# Single-residue replacements in a nanobody against a Hymenobacter protein

The target was a Hymenobacter protein annotated as containing a phenylalanine-tRNA ligase class II N-terminal domain. The sequence used may represent only one domain of it.

Target sequence: MTVPTFDFSALDTKAACDEALTPARALLKDLTNRDINLDYRGDKAETRADNAKNTLIGVQSRLDGVNDQLADLPAGTSRRRLELEAEQARLVAQQKELALRGASGAAQALAELAEVRTEAELEVVTAFVTQLEAHRETRTA

The site was a helical surface mixing aliphatic side chains and threonines with charged residues. The binder was a 114-residue nanobody (VHH), numbered sequentially and not by an antibody scheme.

Starting nanobody: QVQLVESGGGLVQAGGSLRLSCAASGSTFSTDAIGWYRQAPGKQRELVAAIWPGGYTHYADSVKGRFTLSRDNAKNTVYLQMNSLKPEDTAVYYCNVIPSRRYWGQGTQVTVSS

The predicted pose of the binder on its target:
């Protein structure tokens, strides 16, 4: 991301520069705290997503096995068929529940957006503060 | 790619002092903002102090007046001088660039005995 070059020609004195630096530095503090809080939340969300994916892989594998066993059974009602159909239904329900958690993909995308926005804001405000500090040092008053 | 290595931790009595070092390699260290963070057992990692390319520093309220950051660009190192240490300062201390990266080092353990 390319950060802008700021125009400080209206800030003729060190005191005028300091009037702008004070709130800009407060913003750096707030953004830095937001950044680490979002990093923590992102790590937890990623762990939950990875756990859900691994669980889904396991559920699908077991469901495939149940479907194969059902395909091998003779037609008609039997205790074994009823047991396999009950297990199939349980696994399908679990699969749907995991899909509903995965359907929070919009929430995950928005969380990533918040992280990226905060990082971009930190880069821009850091550039502002750094450039203003350099400008301030060239003022004789 | 920036690689940061923390050192200087140890065991110290309450009221004592330690100086932590954050050494960088292979990077544009002088243009990076650097933060010190800490994580106590069972707690979230938190920002302790930060230093910006122009020398501006920020400290968490819990350490203000006791901790001091400095930067030596010639050695690509940031120092955290910790004075008047309290048992509540016990944690693993980490340094990282700002904005932070998901890649964290091993950190350096600071233990303050009462």
């Amino acid at each position: 991301m390319t950060v802008p070059t700021f125009d400080f020609s209206a800030l003729d004195t060190k005191a005028a520069c300091d009037e702008a630096l004070t709130p800009a530095r407060a913003l750096l503090k707030d953004l830095t705290n937001r950044d680490i809080n979002l990093d923590y939340r992102g790590d937890k969300a990623e762990t939950r997503a990875d756990n859900a994916k691994n669980t889904l892989i396991g559920v699908q594998s077991r469901l495939d096995g149940v479907n194969d066993q059902l395909a091998d059974l003779p037609a008609g009602t039997s205790r074994r068929r009823l047991e396999l159909e009950a297990e199939q239904a349980r696994l399908v329900a679990q699969q749907k529940e995991l899909a509903l958690r995965g359907a929070s993909g919009a929430a995950q995308a928005l969380a990533e957006l918040a992280e990226v926005r905060t990082e971009a804001e930190l880069e821009v405000v850091t550039a502002f503060v750094t450039q203003l500090e350099a400008h301030r040092e060239t003022r004789t008053a | 790619q920036v690689q940061l290595v923390e050192s200087g931790g140890g065991l110290v009595q309450a009221g004592g002092s330690l100086r932590l070092s954050c050494a960088a390699s292979g990077s544009t260290f002088s243009t990076d903002a650097i933060g010190w963070y800490r994580q106590a057992p069972g707690k979230q990692r938190e920002l302790v102090a930060a230093i910006w390319p122009g020398g501006y520093t920020h400290y968490a309220d819990s350490v203000k007046g006791r901790f001091t950051l400095s930067r030596d660009n010639a050695k690509n190192t940031v120092y955290l001088q910790m004075n008047s240490l309290k048992p509540e300062d016990t944690a693993v201390y980490y340094c990282n660039v700002i904005p932070s990266r998901r890649y964290w080092g091993q950190g350096t353990q600071v233990t303050v005995s009462s």

In the starting model, the nanobody's CDR2 loop lay against target R25, L28, K29 and T126, while CDR3 met target T32, D35, E46, E115, E119 and L122. Framework residues covered target T32, I36, N37 and Y40.

All structures and binding changes were computational predictions, not measurements. Each trial made one replacement in the baseline, the best design up to that point, and was compared with it.

## 1. Y56T

Threonine replaced nanobody Y56, a CDR2 residue that rested against target R25. The variant was predicted to bind far more loosely than the baseline and was dropped. It could not be placed reliably on the target, so its contacts were unknown. A short, branched side chain may have been a poor substitute for the broad ring.

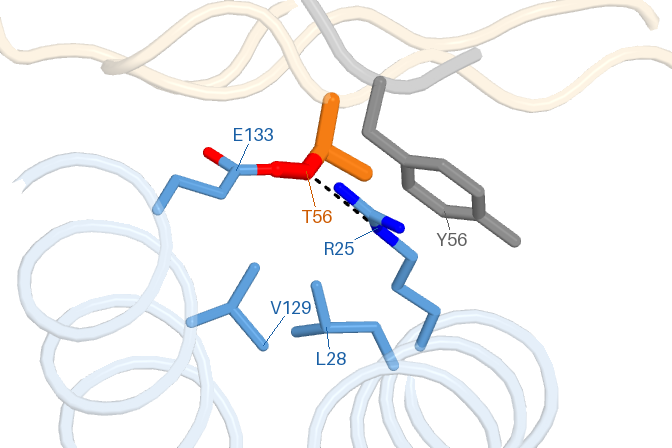
Y56T near target R25, L28, V129 and E133, with the old side chain in gray, the new one in orange and target residues in blue. Only one of the repeated predictions is pictured each time, with dashes for its possible hydrogen bonds; some don't hold up in repeat predictions, and the text doesn't count them.

## 2. Y56F

Y56F removed the hydroxyl from the same nanobody ring, which lay on target R25. The predicted grip on the target tightened, and the variant became the baseline. F56 touched target L28 as well as R25, and nanobody W52 gained a hydrogen bond to target T126. The less polar ring probably fitted better against the leucine and the aliphatic stem of the arginine.

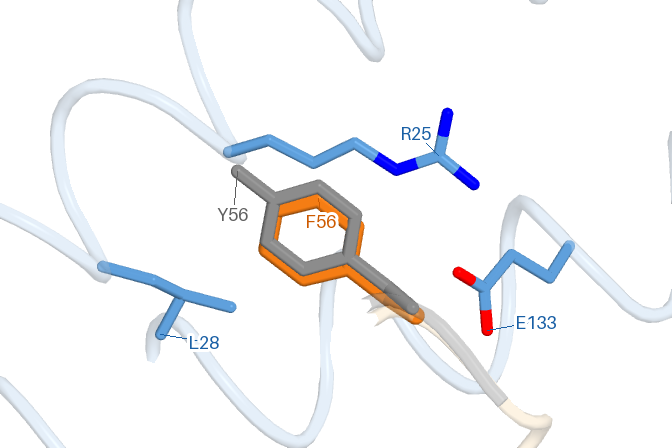
Y56F with target R25, L28 and E133.

## 3. G54R

Arginine replaced CDR2 residue G54, which only grazed target E133. The replacement seemed to diminish predicted affinity and was not kept. R54 reached target T130, E133 and A134 but formed no salt bridge. The added contact may not have repaid the loss of glycine, which permits loop conformations that strain other residues.

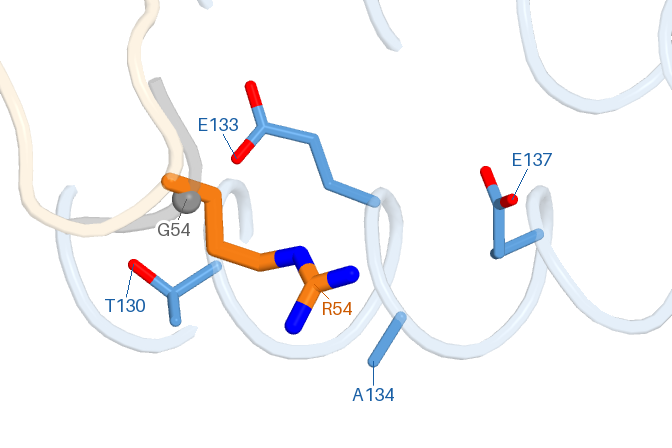
G54R with target T130, E133, A134 and E137.

## 4. P99L

In CDR3, leucine replaced P99, which sat against target E119 and L122. Modelled binding worsened, so proline stayed. L99 contacted target L122 and E123, while neighboring nanobody S100 lost its backbone and side-chain hydrogen bonds to target D35. Proline's rigid backbone probably helped hold S100 in position.

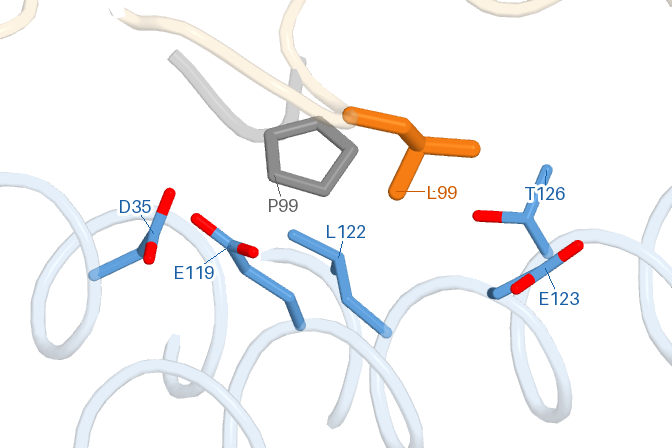
P99L with target D35, E119, L122, E123 and T126.

## 5. R102K

Lysine replaced CDR3 residue R102, which formed salt bridges with target D43 and E46 in this baseline. The predicted association seemed to hold, and with no gain the baseline stood. K102 paired only with E46. Nanobody P99 gained contact with target E123, and nanobody W52 lost its hydrogen bond to target T126. Either positive side chain appeared acceptable beside this acidic patch.

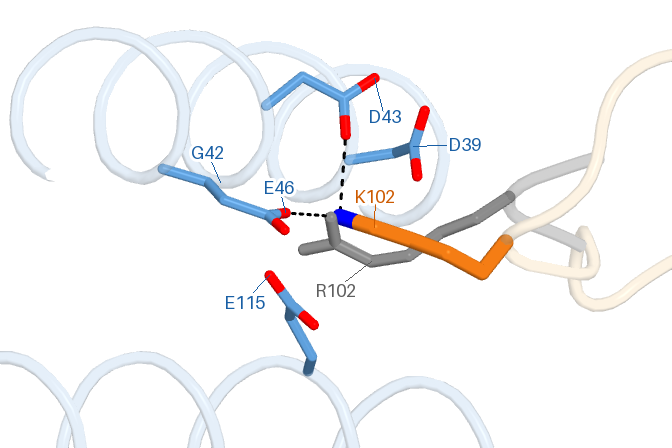
R102K with target D39, G42, D43, E46 and E115.

## 6. W52L

Leucine replaced CDR2 residue W52, which lay across target L28 and T126 and hydrogen-bonded to the latter. The computed interaction was undermined, and the variant was set aside. L52 touched target L28 and V129 but not T126. Target K29 gained a hydrogen bond with the backbone of nanobody Y59 and a salt bridge with nanobody D61. These apparently did not compensate for the missing aromatic surface and polar group.

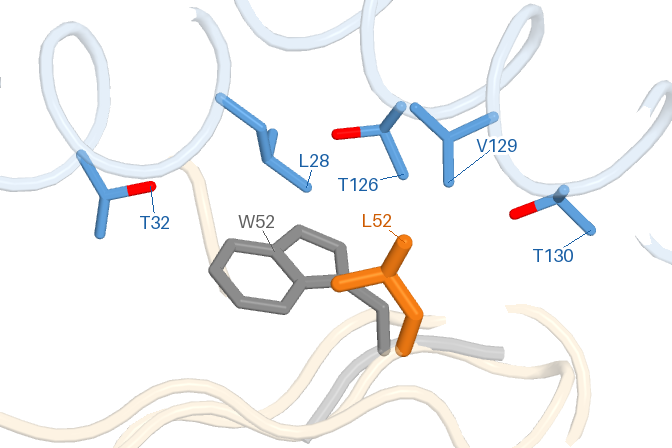
W52L with target L28, T32, T126, V129 and T130.

## 7. P99Y

Tyrosine replaced nanobody P99, which contacted target E119 and L122. The variant was predicted to bind more loosely than the baseline and was discarded. Y99 spread over target E119, L122, E123 and T126, and nanobody R101 gained a salt bridge with E119. However, nanobody I98 left target L122, and nanobody S100 again lost its hydrogen bonds to target D35. As with leucine, loop geometry seemed to matter more than side-chain bulk.

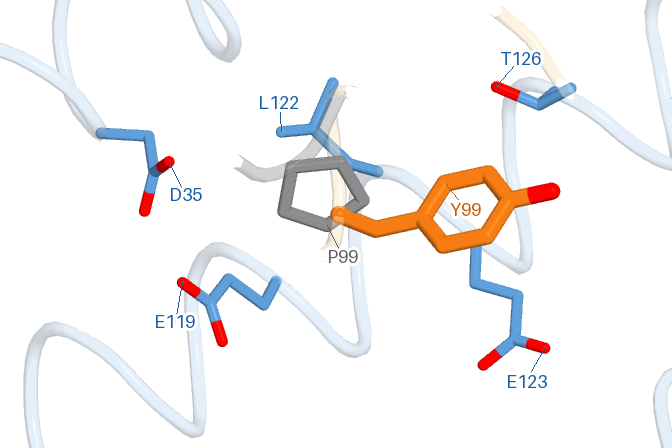
P99Y with target D35, E119, L122, E123 and T126.

## 8. F56E

Glutamate replaced nanobody F56, whose ring covered target R25 and L28. The predicted grip loosened sharply, and phenylalanine was retained. No dependable arrangement of the complex emerged. Although glutamate can pair with arginine, a charged group was probably ill suited to the nonpolar surface beneath the ring.

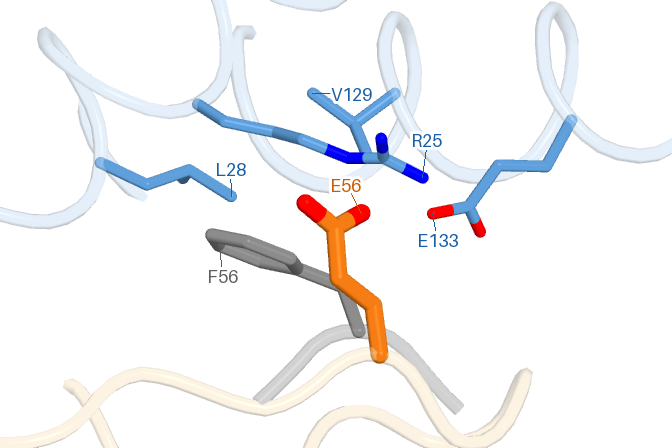
F56E laid onto the earlier design's pose, with target R25, L28, V129 and E133.

## 9. W52Y

Tyrosine replaced nanobody W52, which touched target L28 and T126 and shared a hydrogen bond with T126. W52Y seemed to enhance predicted affinity and joined Y56F in the baseline. Y52 kept the L28 contact and hydrogen-bonded to target T32 instead. Taken with the leucine result, this suggested a preference for an aromatic ring bearing a polar group, perhaps better placed in tyrosine than in tryptophan.

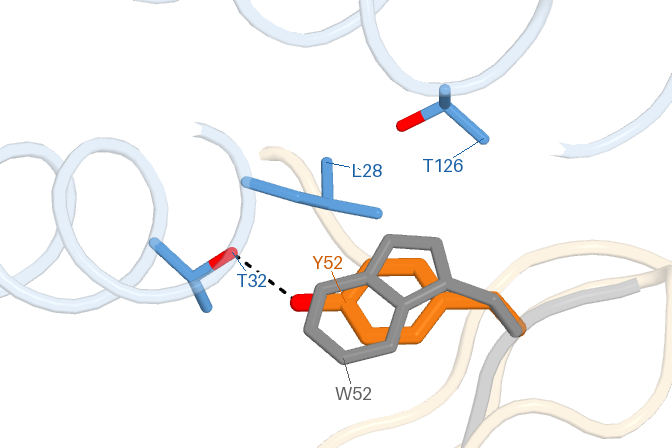
W52Y with target L28, T32 and T126.

## 10. G54Y

Tyrosine replaced nanobody G54, now in marginal contact with target T130 and E133. Modelled binding worsened greatly, and glycine stayed. Like arginine before it, Y54 lay against target T130, E133 and A134, and this time nanobody P53 lost contact with target T126. A large side chain here may have distorted or displaced CDR2.

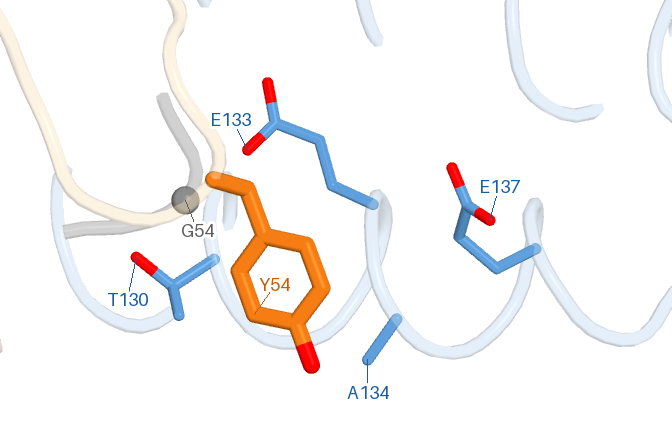
G54Y with target T130, E133, A134 and E137.

## 11. P53R

Arginine replaced CDR2 residue P53, which rested on target T126. The predicted association deteriorated severely, and the baseline was unchanged. R53 merely brushed target T126, T130 and E133. Nanobody Y52 and H58 gained hydrogen bonds to the target backbone at L28 and R25, respectively, and the nanobody Y59 backbone bonded to target K29. Losing proline's close fit and rigidity probably outweighed these additions.

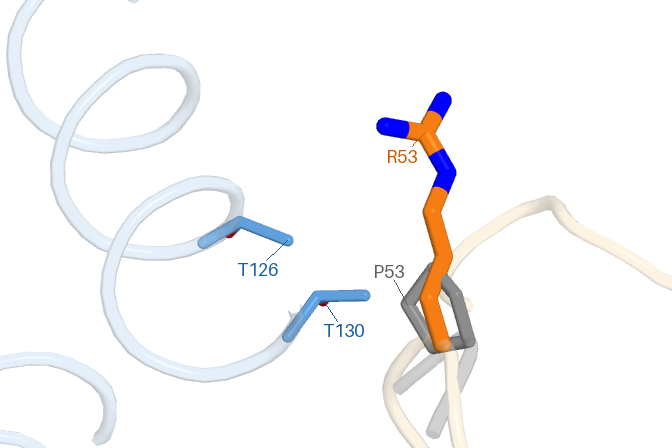
P53R with target T126 and T130.

## 12. F56E

Glutamate again replaced nanobody F56, which still contacted target R25 and L28 in the baseline carrying Y52. The variant was predicted to bind far more loosely and was dropped. E56 lay along R25 and formed a salt bridge with it, but lost L28 and came close to the like charge of target E133. The ion pair apparently could not offset that repulsion and the loss of the ring.

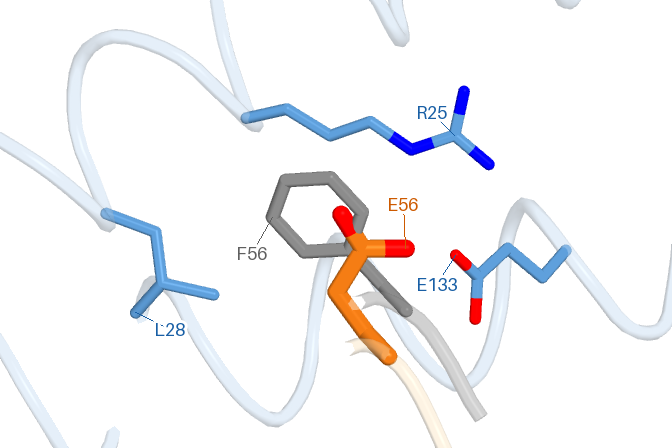
F56E with target R25, L28 and E133.

## 13. R102K

Lysine again replaced nanobody R102, whose salt bridge in this baseline was with target E46. The predicted grip neither tightened nor loosened, and arginine remained. K102 made no persistent contact with the target, which suggested that the salt bridge contributed little.

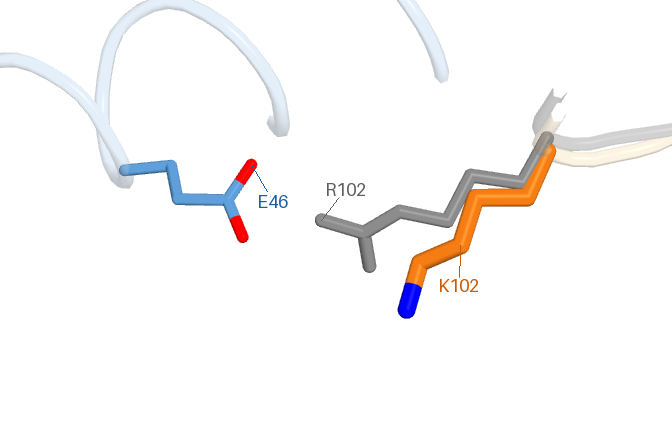
R102K with target E46.

## 14. F56V

Valine replaced nanobody F56 at its contact with target R25 and L28. F56V seemed to diminish predicted affinity greatly and was not kept. V56 touched target R25, V129 and E133 but not L28, while nanobody D61 gained a salt bridge with target K29. Hydrophobicity alone appeared insufficient, since valine, like the similarly shaped threonine, lacked a ring's reach and flat face.

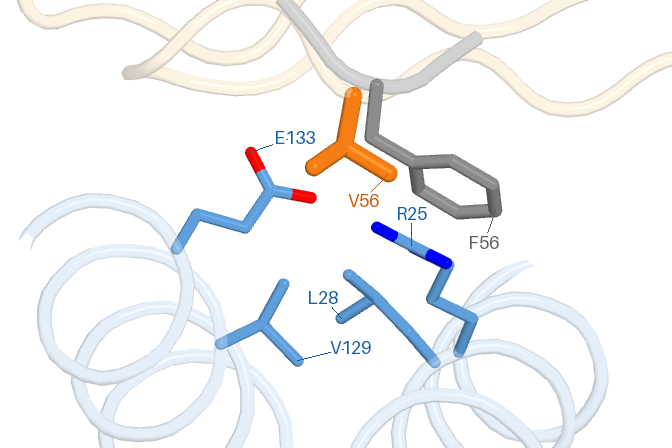
F56V with target R25, L28, V129 and E133.

## 15. Y59F

Phenylalanine replaced CDR2 residue Y59, which only skimmed target K29. Modelled binding held, and the baseline kept tyrosine. F59 had no stable target contact. The hydroxyl probably mattered little at this peripheral position.

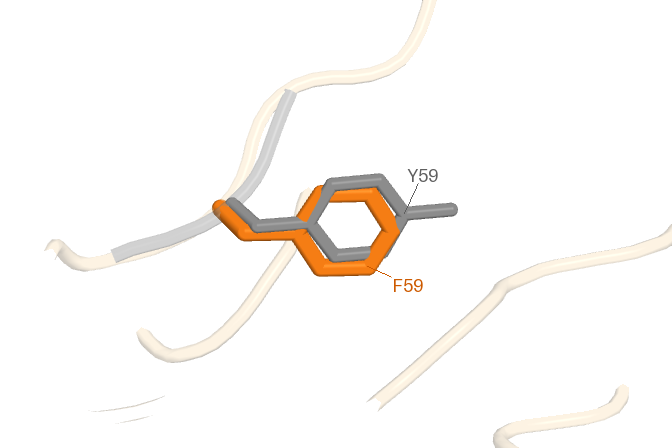
Y59F, with no target residue close enough to be drawn.

## 16. F56I

Isoleucine replaced nanobody F56, the ring lying over target R25 and L28. The predicted association deteriorated sharply, and phenylalanine stayed. I56 left both residues for target V129 and E133. Nanobody H58 gained contact with target R25 and a hydrogen bond to its backbone, and the nanobody Y59 backbone bonded to target K29. Even a larger branched side chain thus seemed unable to stand in for the ring.

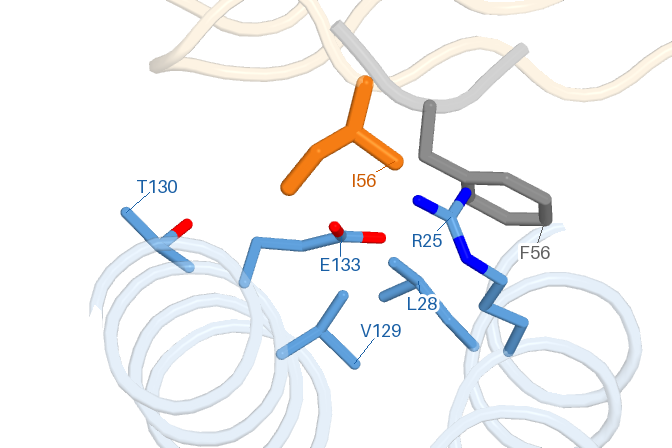
F56I with target R25, L28, V129, T130 and E133.

## 17. P53L

Leucine replaced nanobody P53, which sat against target T126. The computed interaction was undermined, though less than with arginine, and proline was retained. L53 contacted target T130 instead. Both replacements gave up the close fit against T126, suggesting that proline's compact ring and constrained backbone suited this position.

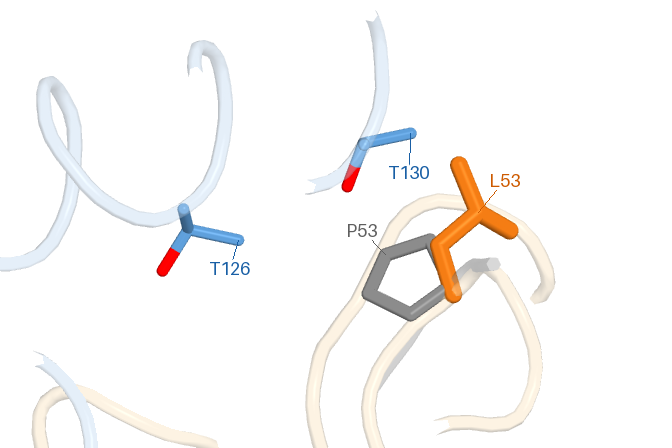
P53L with target T126 and T130.

## Final design and preferences of the target

The best design carried Y56F and W52Y, both in CDR2. It was predicted to bind far better than the starting nanobody, although confidence in its modelled interface was moderate.

Final nanobody: QVQLVESGGGLVQAGGSLRLSCAASGSTFSTDAIGWYRQAPGKQRELVAAIYPGGFTHYADSVKGRFTLSRDNAKNTVYLQMNSLKPEDTAVYYCNVIPSRRYWGQGTQVTVSS

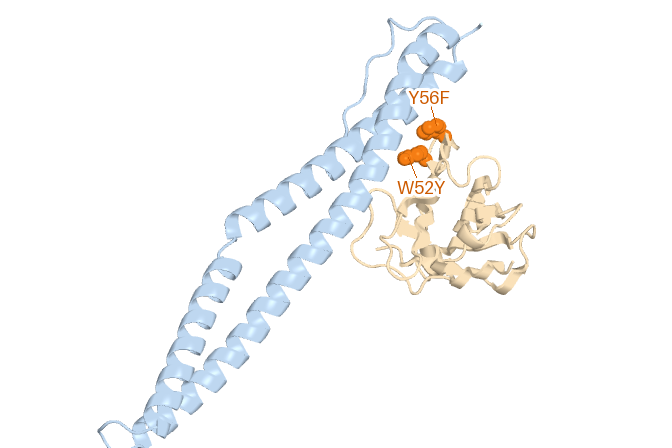
The whole final complex, with the target in pale blue, the nanobody in pale orange and the side chains that differ from the start as orange spheres.

The predictions favored aromatic CDR2 side chains around target L28. Of the residues tried, nanobody position 56 did best with phenylalanine, spanning target R25 and L28, and position 52 with tyrosine, which also hydrogen-bonded to target T32. They also favored keeping the nanobody residues that probably shaped the loops: P53 against target T126, glycine at 54, and P99 against target E119 and L122, beside the hydrogen bonds from nanobody S100 to target D35.

The remaining interface included nanobody Y37 and W104 on target I36, Q44 on target N37 and Y40, L47 on target T32, H58 on target K29, and I98 on target T32 and L122. None of these was varied, nor was nanobody K64, which lay near the like charge of target K29. Nanobody position 102 accepted arginine or lysine, and position 59 tyrosine or phenylalanine.

The predictions disfavored branched or acidic side chains at nanobody position 56, leucine at 52, bulky residues at 54, and every replacement tried for P53 or P99. Added contacts and salt bridges did not rescue variants that gave up the aromatic packing or these loop residues.